User: The target is a CobE/GbiG C-terminal domain-containing protein from Ectothiorhodospira: MPECPLPPLCPSSDSPGLLVGLGCQRNLSRETLEAALREALGRVGACLEAVVVLATLDARAREPAITTLASERGWAVHAYPSEALAGVHVPHPSERLRQLTGTASVAEAAAILASGAGQGRMILEKYPYRGADGGHVTVAIVQLNPSCVSEGP

The starting design is a 63-residue minibinder: MKSKKMKEIEKEFERDMKKLFRKMKEDYLEKGMSAKEIRDKYLTDLEWIFDYYDRQFKKEKKQ

The two are predicted to dock like this:
């Protein structure tokens, strides 16, 4: 008997979660942020329920759109200073950004840092989005590897 | 020779960059912000502009 899918028991508890790295403008609307996430996740065949962390520049981590959406969804928000982001090797660095600022990527670098250095695979490389209100967001997505931790404590 | 669409993308890029530059200039000249403060304030705007327009230009050139 086919039914509507039951809610998964806990889809993020046994499956790899997604870490979303963000760069966004100041005063971004909640609507634009959510639209950007849905479009980016759709490109990799995922949904908002798979996300466990939003990661971004520390100057952006307190944007109301980010804090509101993360609170409603139960996502952690990880914030990084630009110097930490500058030290990350990313698959698609912007040479222009690096030349001007010293930092080649916010979105990709934040997602990588949040994944714990080699604990994930980038499944969406930097994806720049512009919403209907003109607001902009850059998104990258890292899929966590399944845990290989030793048993225990 | 550039297409009409390529010229439109270039004008949009110029408009976005001019708007951003005017804000940075105000912060620098009128508010006395340091280069580091301006860099951090506008880092994600610059990231988006370059990533967005690099993608637009590549897509149009491959048509």
């Amino acid at each position: 008997m086919p039914e509507c899918p039951l809610p998964p028991l806990c889809p993020s508890s046994d499956s790899p979660g997604l870490l979303v790295g963000l760069g966004c403008q100041r005063n971004l609307s909640r609507e634009t942020l959510e639209a950007a996430l849905r479009e980016a996740l759709g490109r990799v065949g995922a949904c908002l329920e798979a996300v466990v962390v939003l990661a971004t520049l520390d100057a952006r981590a307190r944007e109301p759109a980010i804090t509101t959406l993360a609170s409603e969804r139960g996502w952690a928000v990880h914030a990084y200073p630009s110097e930490a982001l500058a030290g990350v090797h990313v698959p698609h660095p912007s040479e222009r950004l690096r030349q001007l600022t010293g930092t080649a990527s916010v979105a990709e670098a934040a997602a990588i840092l949040a994944s714990g250095a080699g604990q994930g695979r980038m499944i969406l490389e930097k994806y720049p989005y512009r919403g209907a209100d003109g607001g902009h967001v850059t998104v990258a997505i890292v899929q966590l590897n399944p845990s290989c931790v030793s048993e225990g404590p | 020779m550039k297409s009409k669409k390529m010229k439109e993308i270039e004008k949009e890029f110029e408009r976005d960059m001019k708007k951003l530059f005017r804000k940075m200039k105000e912060d620098y000249l009128e508010k006395g912000m340091s280069a580091k403060e301006i860099r951090d304030k506008y880092l994600t705007d610059l990231e988006w502009i370059f990533d967005y327009y690099d993608r637009q230009f590549k897509k149009e050139k491959k048509q």

Where do they meet?

Advisor: The structures here are models, so every effect on binding is a prediction rather than a measurement. The binder's second helix supplies most of the interface. It lies across a largely nonpolar patch of the target, including L57, L97, L100 and V106, and reaches the strands carrying C24, P128 and H136. Positive target residues, among them R26, R60, R96, K126 and R130, surround the site.

User: What does R39K/E47D do to the binder?

Advisor: Predicted binding is much weaker, so the starting design stays. Binder E47 lies against target L97, V106 and T138 and hydrogen bonds to the backbone of V106 and A107. The shorter aspartate loses those bonds and pairs with target K126 instead. Binder K39 still touches target T101 but lacks the arginine's salt bridge to E83. The lost backbone bonds are a likely cause, though the swaps come together.

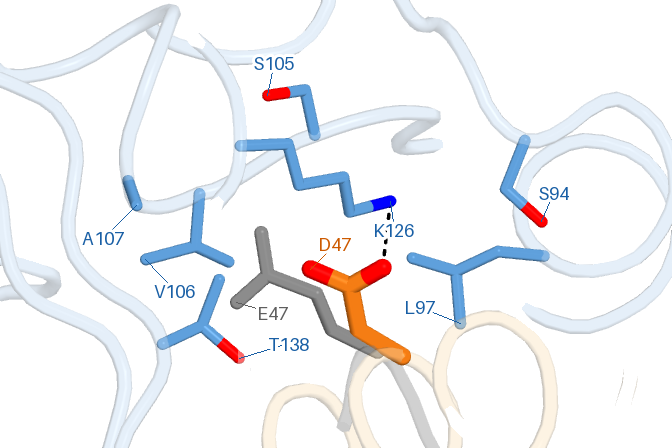
Binder E47D beside target V106, A107 and K126, with the old side chain gray, the new one orange and target residues blue. Dashes in these pictures mark polar contacts in a single prediction; a bond that most other predictions lack is treated as absent in the text.

User: And F13Y?

Advisor: This mutant is predicted to bind more tightly and becomes the best design so far. F13, in the binder's first helix, has no lasting contact with the target, while tyrosine just grazes target R96. Its hydroxyl may suit that polar neighbor, but so faint a contact explains little.

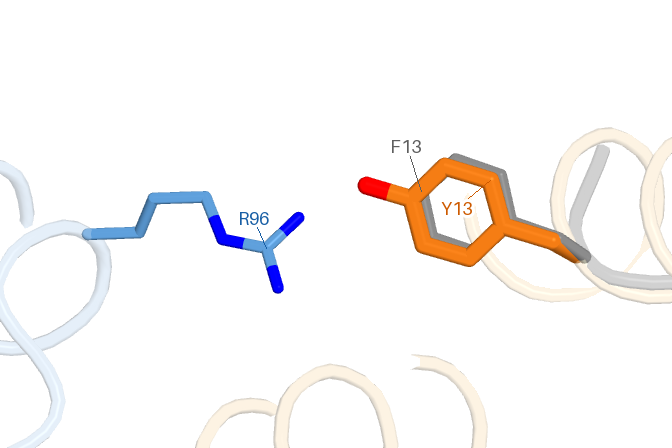
Binder F13Y with target R96.

User: With Y13 in place, what about K62N?

Advisor: Predicted binding is essentially unchanged, and the swap is not kept. Position 62 is near the binder's C-terminus, where neither lysine nor asparagine engages the target.

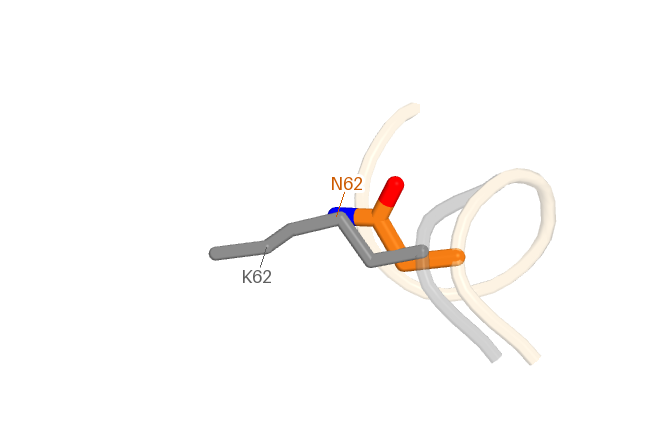
Binder K62N, with no target residue near enough to draw.

User: How does F50Q/D51A fare?

Advisor: The pair is computed to be favorable and joins Y13 in the best design so far. Binder F50 rests against target R96, L97 and L100, whereas glutamine meets S94 and R96, a more polar setting that may suit its amide. A51 keeps the contact with target P128 but gives up the aspartate's salt bridge to K126.

Elsewhere, binder F21 now reaches target L100, and target R130 trades its salt bridge with binder D16 for a hydrogen bond with binder Y52. Neither swap can be credited alone.

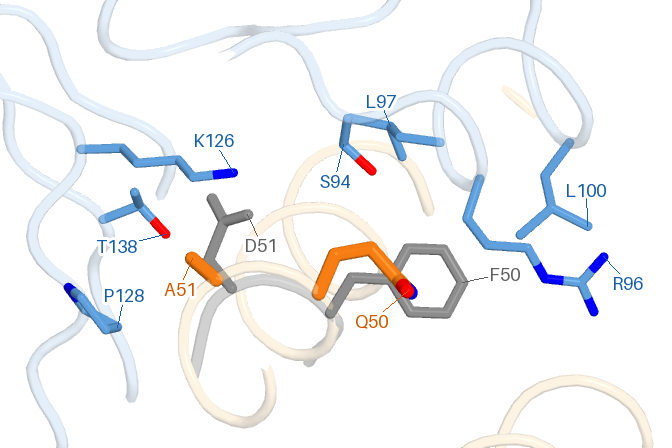
Binder F50Q/D51A with target S94, R96, L97, L100, K126 and P128.

User: What happens with E47K?

Advisor: It is far inferior by the score and is dropped. The model cannot place this mutant reliably, so its contacts are unknown. Target V106 and A107 begin a helix, where free backbone NH groups typically welcome a carboxylate. Lysine cannot accept their hydrogen bonds, and the earlier aspartate seems too short, which suggests that both charge and reach matter.

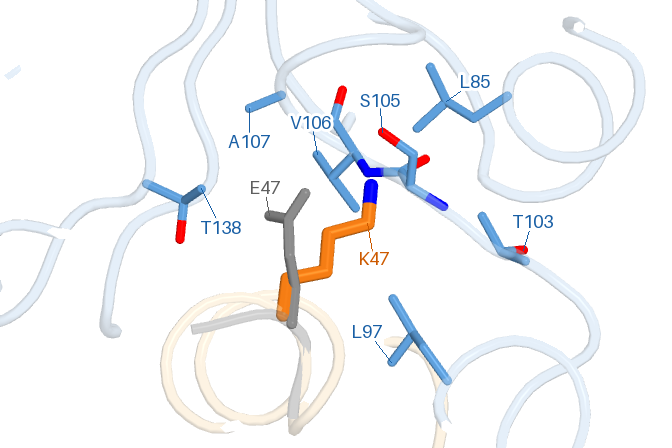
Binder E47K laid onto the earlier design's pose, near target L97, V106, A107 and T138.

User: What about L43I?

Advisor: Predicted binding holds about level, so leucine stays. Binder L43 nestles among target L57, L97, T101, T103 and V106. Isoleucine, which branches closer to the backbone, keeps T101, T103 and V106 but loses the leucines. New contacts with target R60, from binder D40 and T44, may compensate.

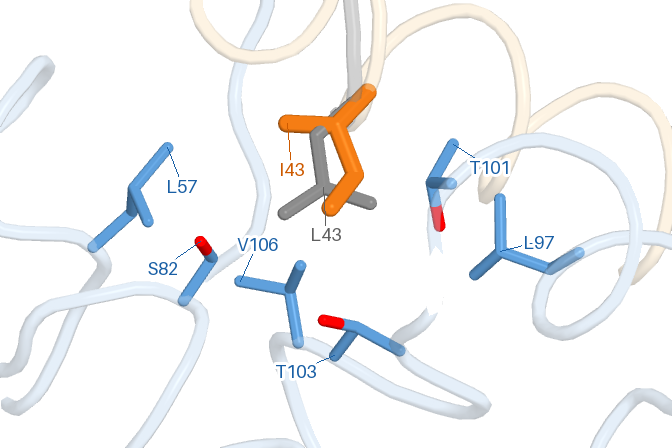
Binder L43I among target L57, L97, T101, T103 and V106.

User: And Y13Q/L46V?

Advisor: The mutant is predicted to bind more weakly and is set aside. Binder Q13 loses the tyrosine's light touch on target R96. Binder L46 skims target L97, L100 and T101, while valine contacts only L97, a residue that binder E47 no longer touches. Losing the aromatic ring could matter, as could valine's poorer fit to a helix, but the effects cannot be separated.

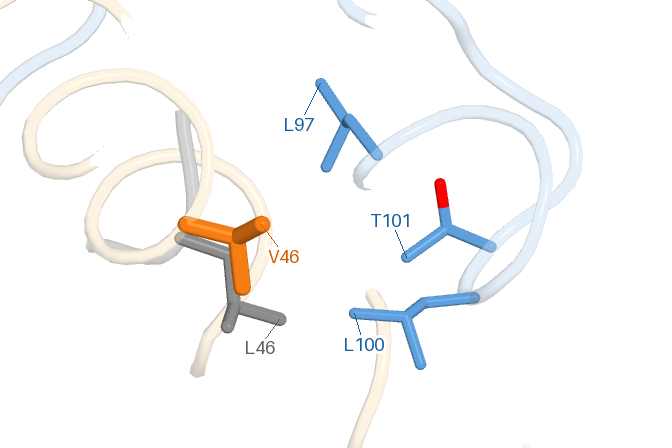
Binder L46V with target L97, L100 and T101.

User: What does R55M change?

Advisor: Very little by the score, and it is not adopted. Binder R55 lies along target Y127 and P128, close to the like charge of target R43. Methionine removes that repulsion and keeps P128 but loses Y127, so the gain and loss may cancel.

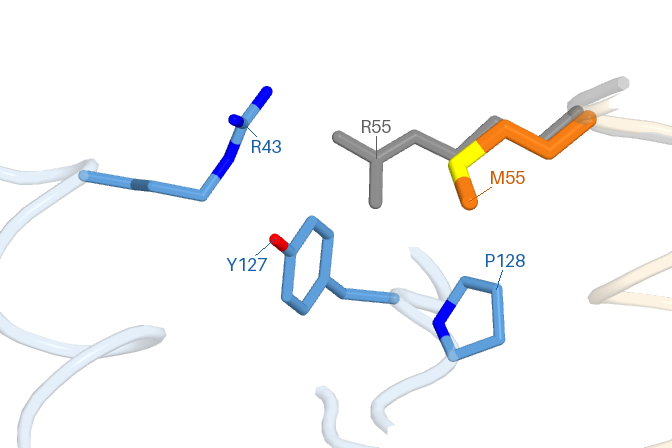
Binder R55M with target R43, Y127 and P128.

User: How about D45N?

Advisor: The swap is computed to be roughly neutral, so aspartate remains. Binder D45 forms a salt bridge with target R26, while the uncharged asparagine only brushes target Q25. That bridge appears dispensable, although a new one between binder R39 and target E83 may mask its loss.

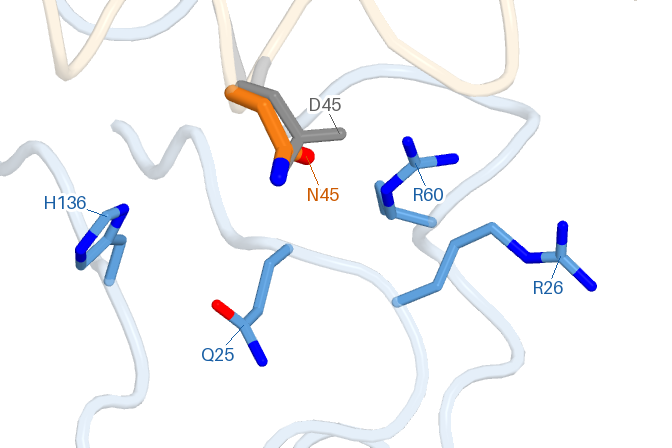
Binder D45N near target Q25, R26, R60 and H136.

User: What comes of R39I/W48F?

Advisor: Predicted binding is about the same, and neither swap is carried forward. Isoleucine keeps binder position 39 against target T101. Binder W48 contacts target P128, Y129, R130, H136 and V137 and hydrogen bonds to the Y129 backbone. Phenylalanine loses that bond and V137 but retains the rest, suggesting that an aromatic ring does much of the work.

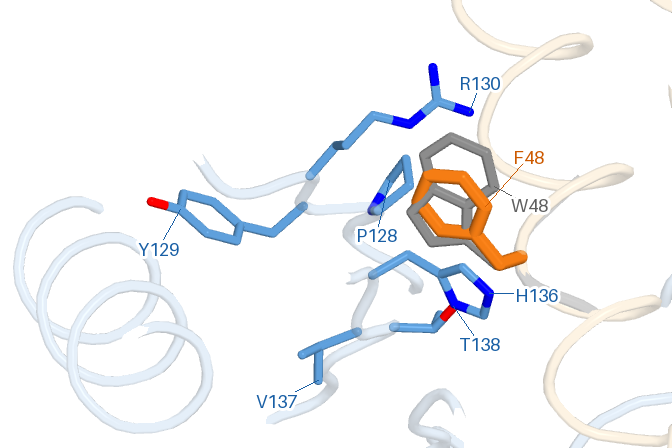
Binder W48F with target P128, Y129, R130, H136 and V137.

User: And K41Q?

Advisor: The score hardly moves, so lysine stays. Binder K41 leans on target R26 and has backbone hydrogen bonds with R26 and R60. Glutamine keeps the R26 contact and the R60 bond, so the positive charge seems unnecessary.

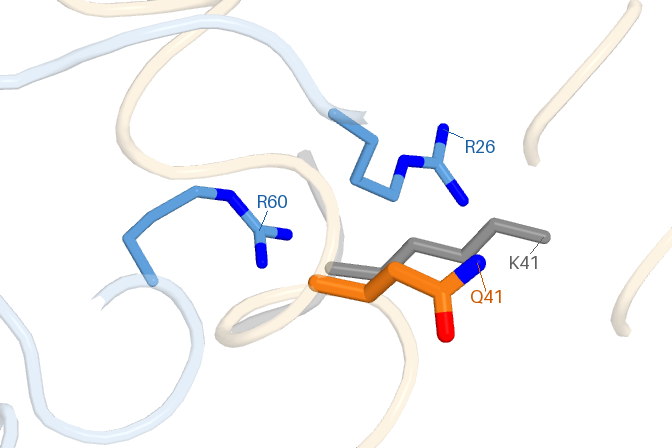
Binder K41Q with target R26 and R60.

User: What is the effect of T44H?

Advisor: It is computed to be strongly unfavorable and is discarded. Binder T44 fits against target G23, C24 and V106, hydrogen bonding to the C24 backbone and to R60. Histidine keeps the C24 bond and also touches target L57, but it loses the R60 bond. Binder K36, D40 and K41 lose their links to target E83, S82 and R60, respectively. The larger ring probably crowds this spot and shifts the neighboring stretch of helix.

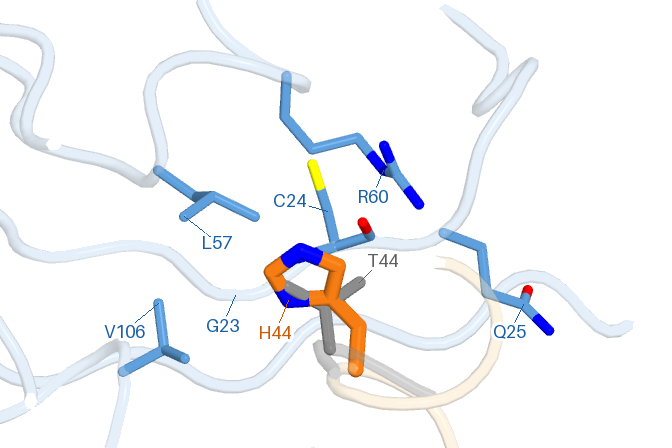
Binder T44H with target G23, C24, L57, R60 and V106.

User: How does R39W do?

Advisor: Predicted binding is weaker, so arginine stays. Tryptophan keeps binder position 39 on target T101 and adds L100, but binder W48 loses contact with target Y129, and binder Y52 loses its bond to R130. The bulky ring may nudge the helix. That is uncertain, since the same losses accompany the neutral K41Q.

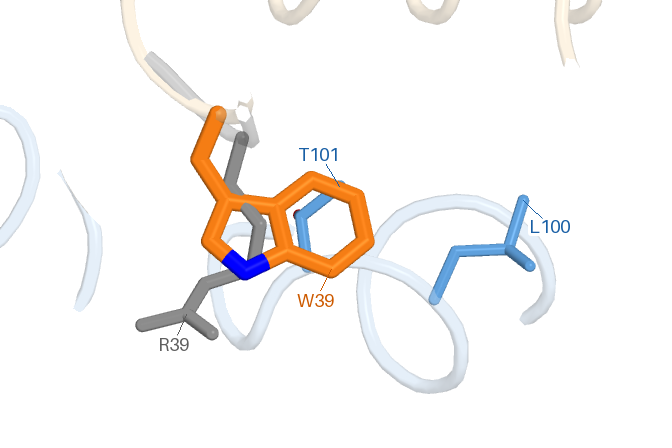
Binder R39W with target L100 and T101.

User: What about K36R?

Advisor: This mutant is on a par by the score and is not kept. Lysine and arginine at binder position 36 both form a salt bridge with target E83, so either positive side chain seems to serve.

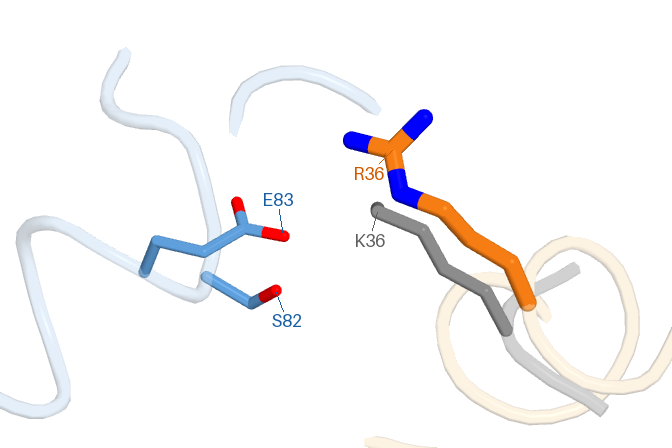
Binder K36R near target S82 and E83.

User: And Y42A/T44V?

Advisor: The pair is inferior by the score, leaving the best design so far unchanged. Binder Y42 only grazes target R26 and R60, and alanine reaches neither. Valine is about the size of threonine but has no hydroxyl, so binder position 44 still touches target G23, C24 and R60 without hydrogen bonding to them. It also loses V106. The missing hydroxyl is a plausible cause, though Y42A may contribute.

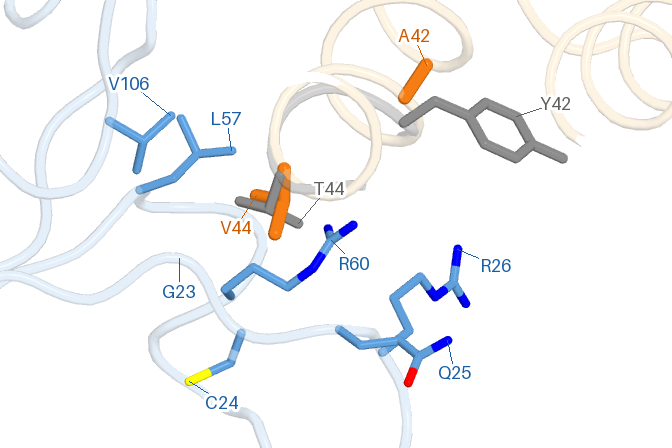
Binder Y42A/T44V with target G23, C24, R26, R60 and V106.

User: What happens with K41A?

Advisor: There is no appreciable change in predicted binding, and lysine is retained. Binder A41 loses hold of target R26 but keeps the backbone bond to R60, while binder Y42 picks up a hydrogen bond to R26. Together with K41Q, this suggests that the side chain at 41 matters little.

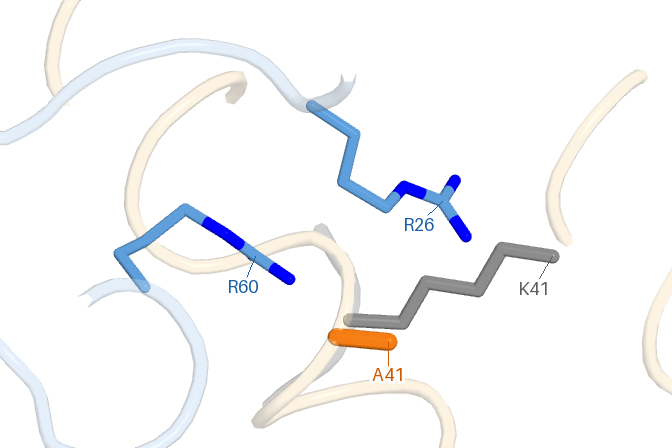
Binder K41A with target R26 and R60.

User: How does Y52R/D54N compare?

Advisor: It is predicted to bind more weakly, so both swaps are left behind. Binder Y52 rests on target P128 and hydrogen bonds to R130. Arginine loses both interactions and puts a positive charge beside R130. Binder N54 gives up the aspartate's faint contact with target K126. Both swaps make the binder more positive beside a positive surface, which probably accounts for the decline.

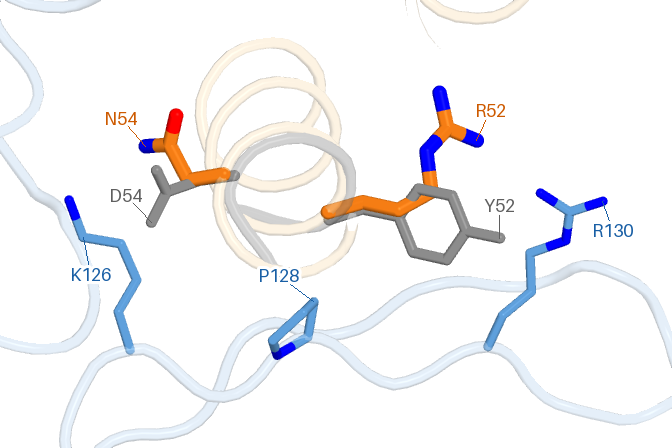
Binder Y52R/D54N with target K126, P128 and R130.

User: And L46R/Y52V?

Advisor: Predicted binding is far weaker, and the mutant is not kept. Binder R46 touches target T101 but leaves L97 and L100, while V52 keeps target P128 without the bond to R130. Binder F21 and L43 also lose contact with target L100 and L97, respectively. A charge beside this nonpolar patch may be disruptive, particularly since neutral mutants also lose the R130 bond, but neither swap is tested alone.

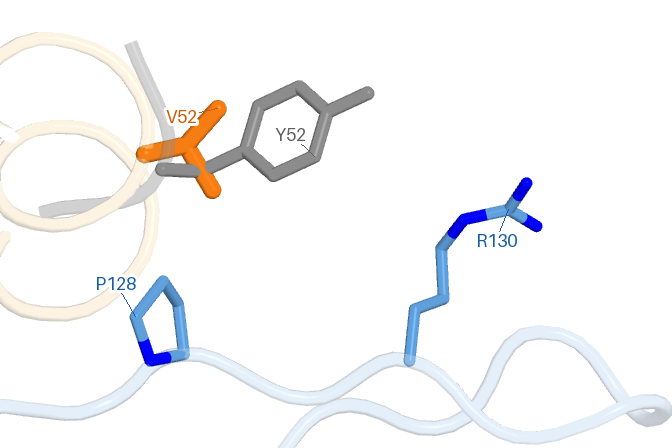
Binder Y52V with target P128 and R130.

User: Which design comes out best overall?

Advisor: The one carrying F13Y/F50Q/D51A. It is far superior to the start by the score, and its interface is modeled with confidence.

Its sequence is: MKSKKMKEIEKEYERDMKKLFRKMKEDYLEKGMSAKEIRDKYLTDLEWIQAYYDRQFKKEKKQ

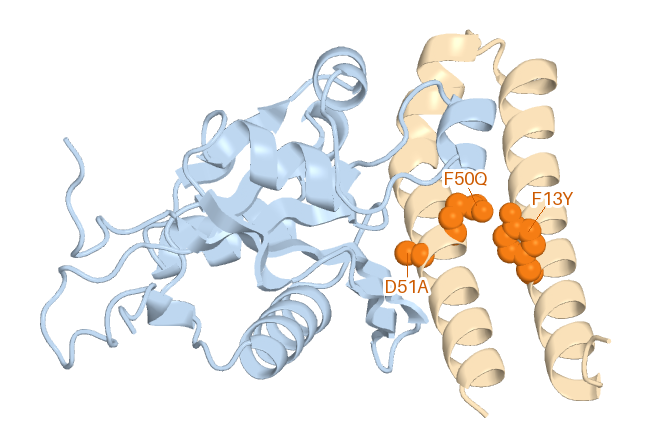
The final complex, with the target pale blue, the binder pale orange and the side chains that differ from the start as orange spheres.

User: So what does this target want from a binder?

Advisor: The predictions favor a helix anchored by binder E47 and T44. Glutamate at 47 has the length and charge to bond with the backbone of target V106 and A107. Threonine at 44 is small enough to fit against target G23 and C24 and polar enough to hydrogen bond there.

Around these anchors, they favor leucine or isoleucine at binder position 43 for the nonpolar patch, leucine at 46, an aromatic ring at 48 against target P128 and H136, and tyrosine at 52 beside target R130. Tyrosine at 13 improves predicted binding, as does Q50 together with A51. Binder positions 36, 41, 45, 55 and 62 tolerate the swaps tried.

The clearest things to avoid are lysine at 47, histidine at 44 and tryptophan at 39. Paired swaps also caution against aspartate at 47, valine at 44, 46 or 52, and arginine at 46 or 52, where a positive charge would face the target's nonpolar patch or its R130.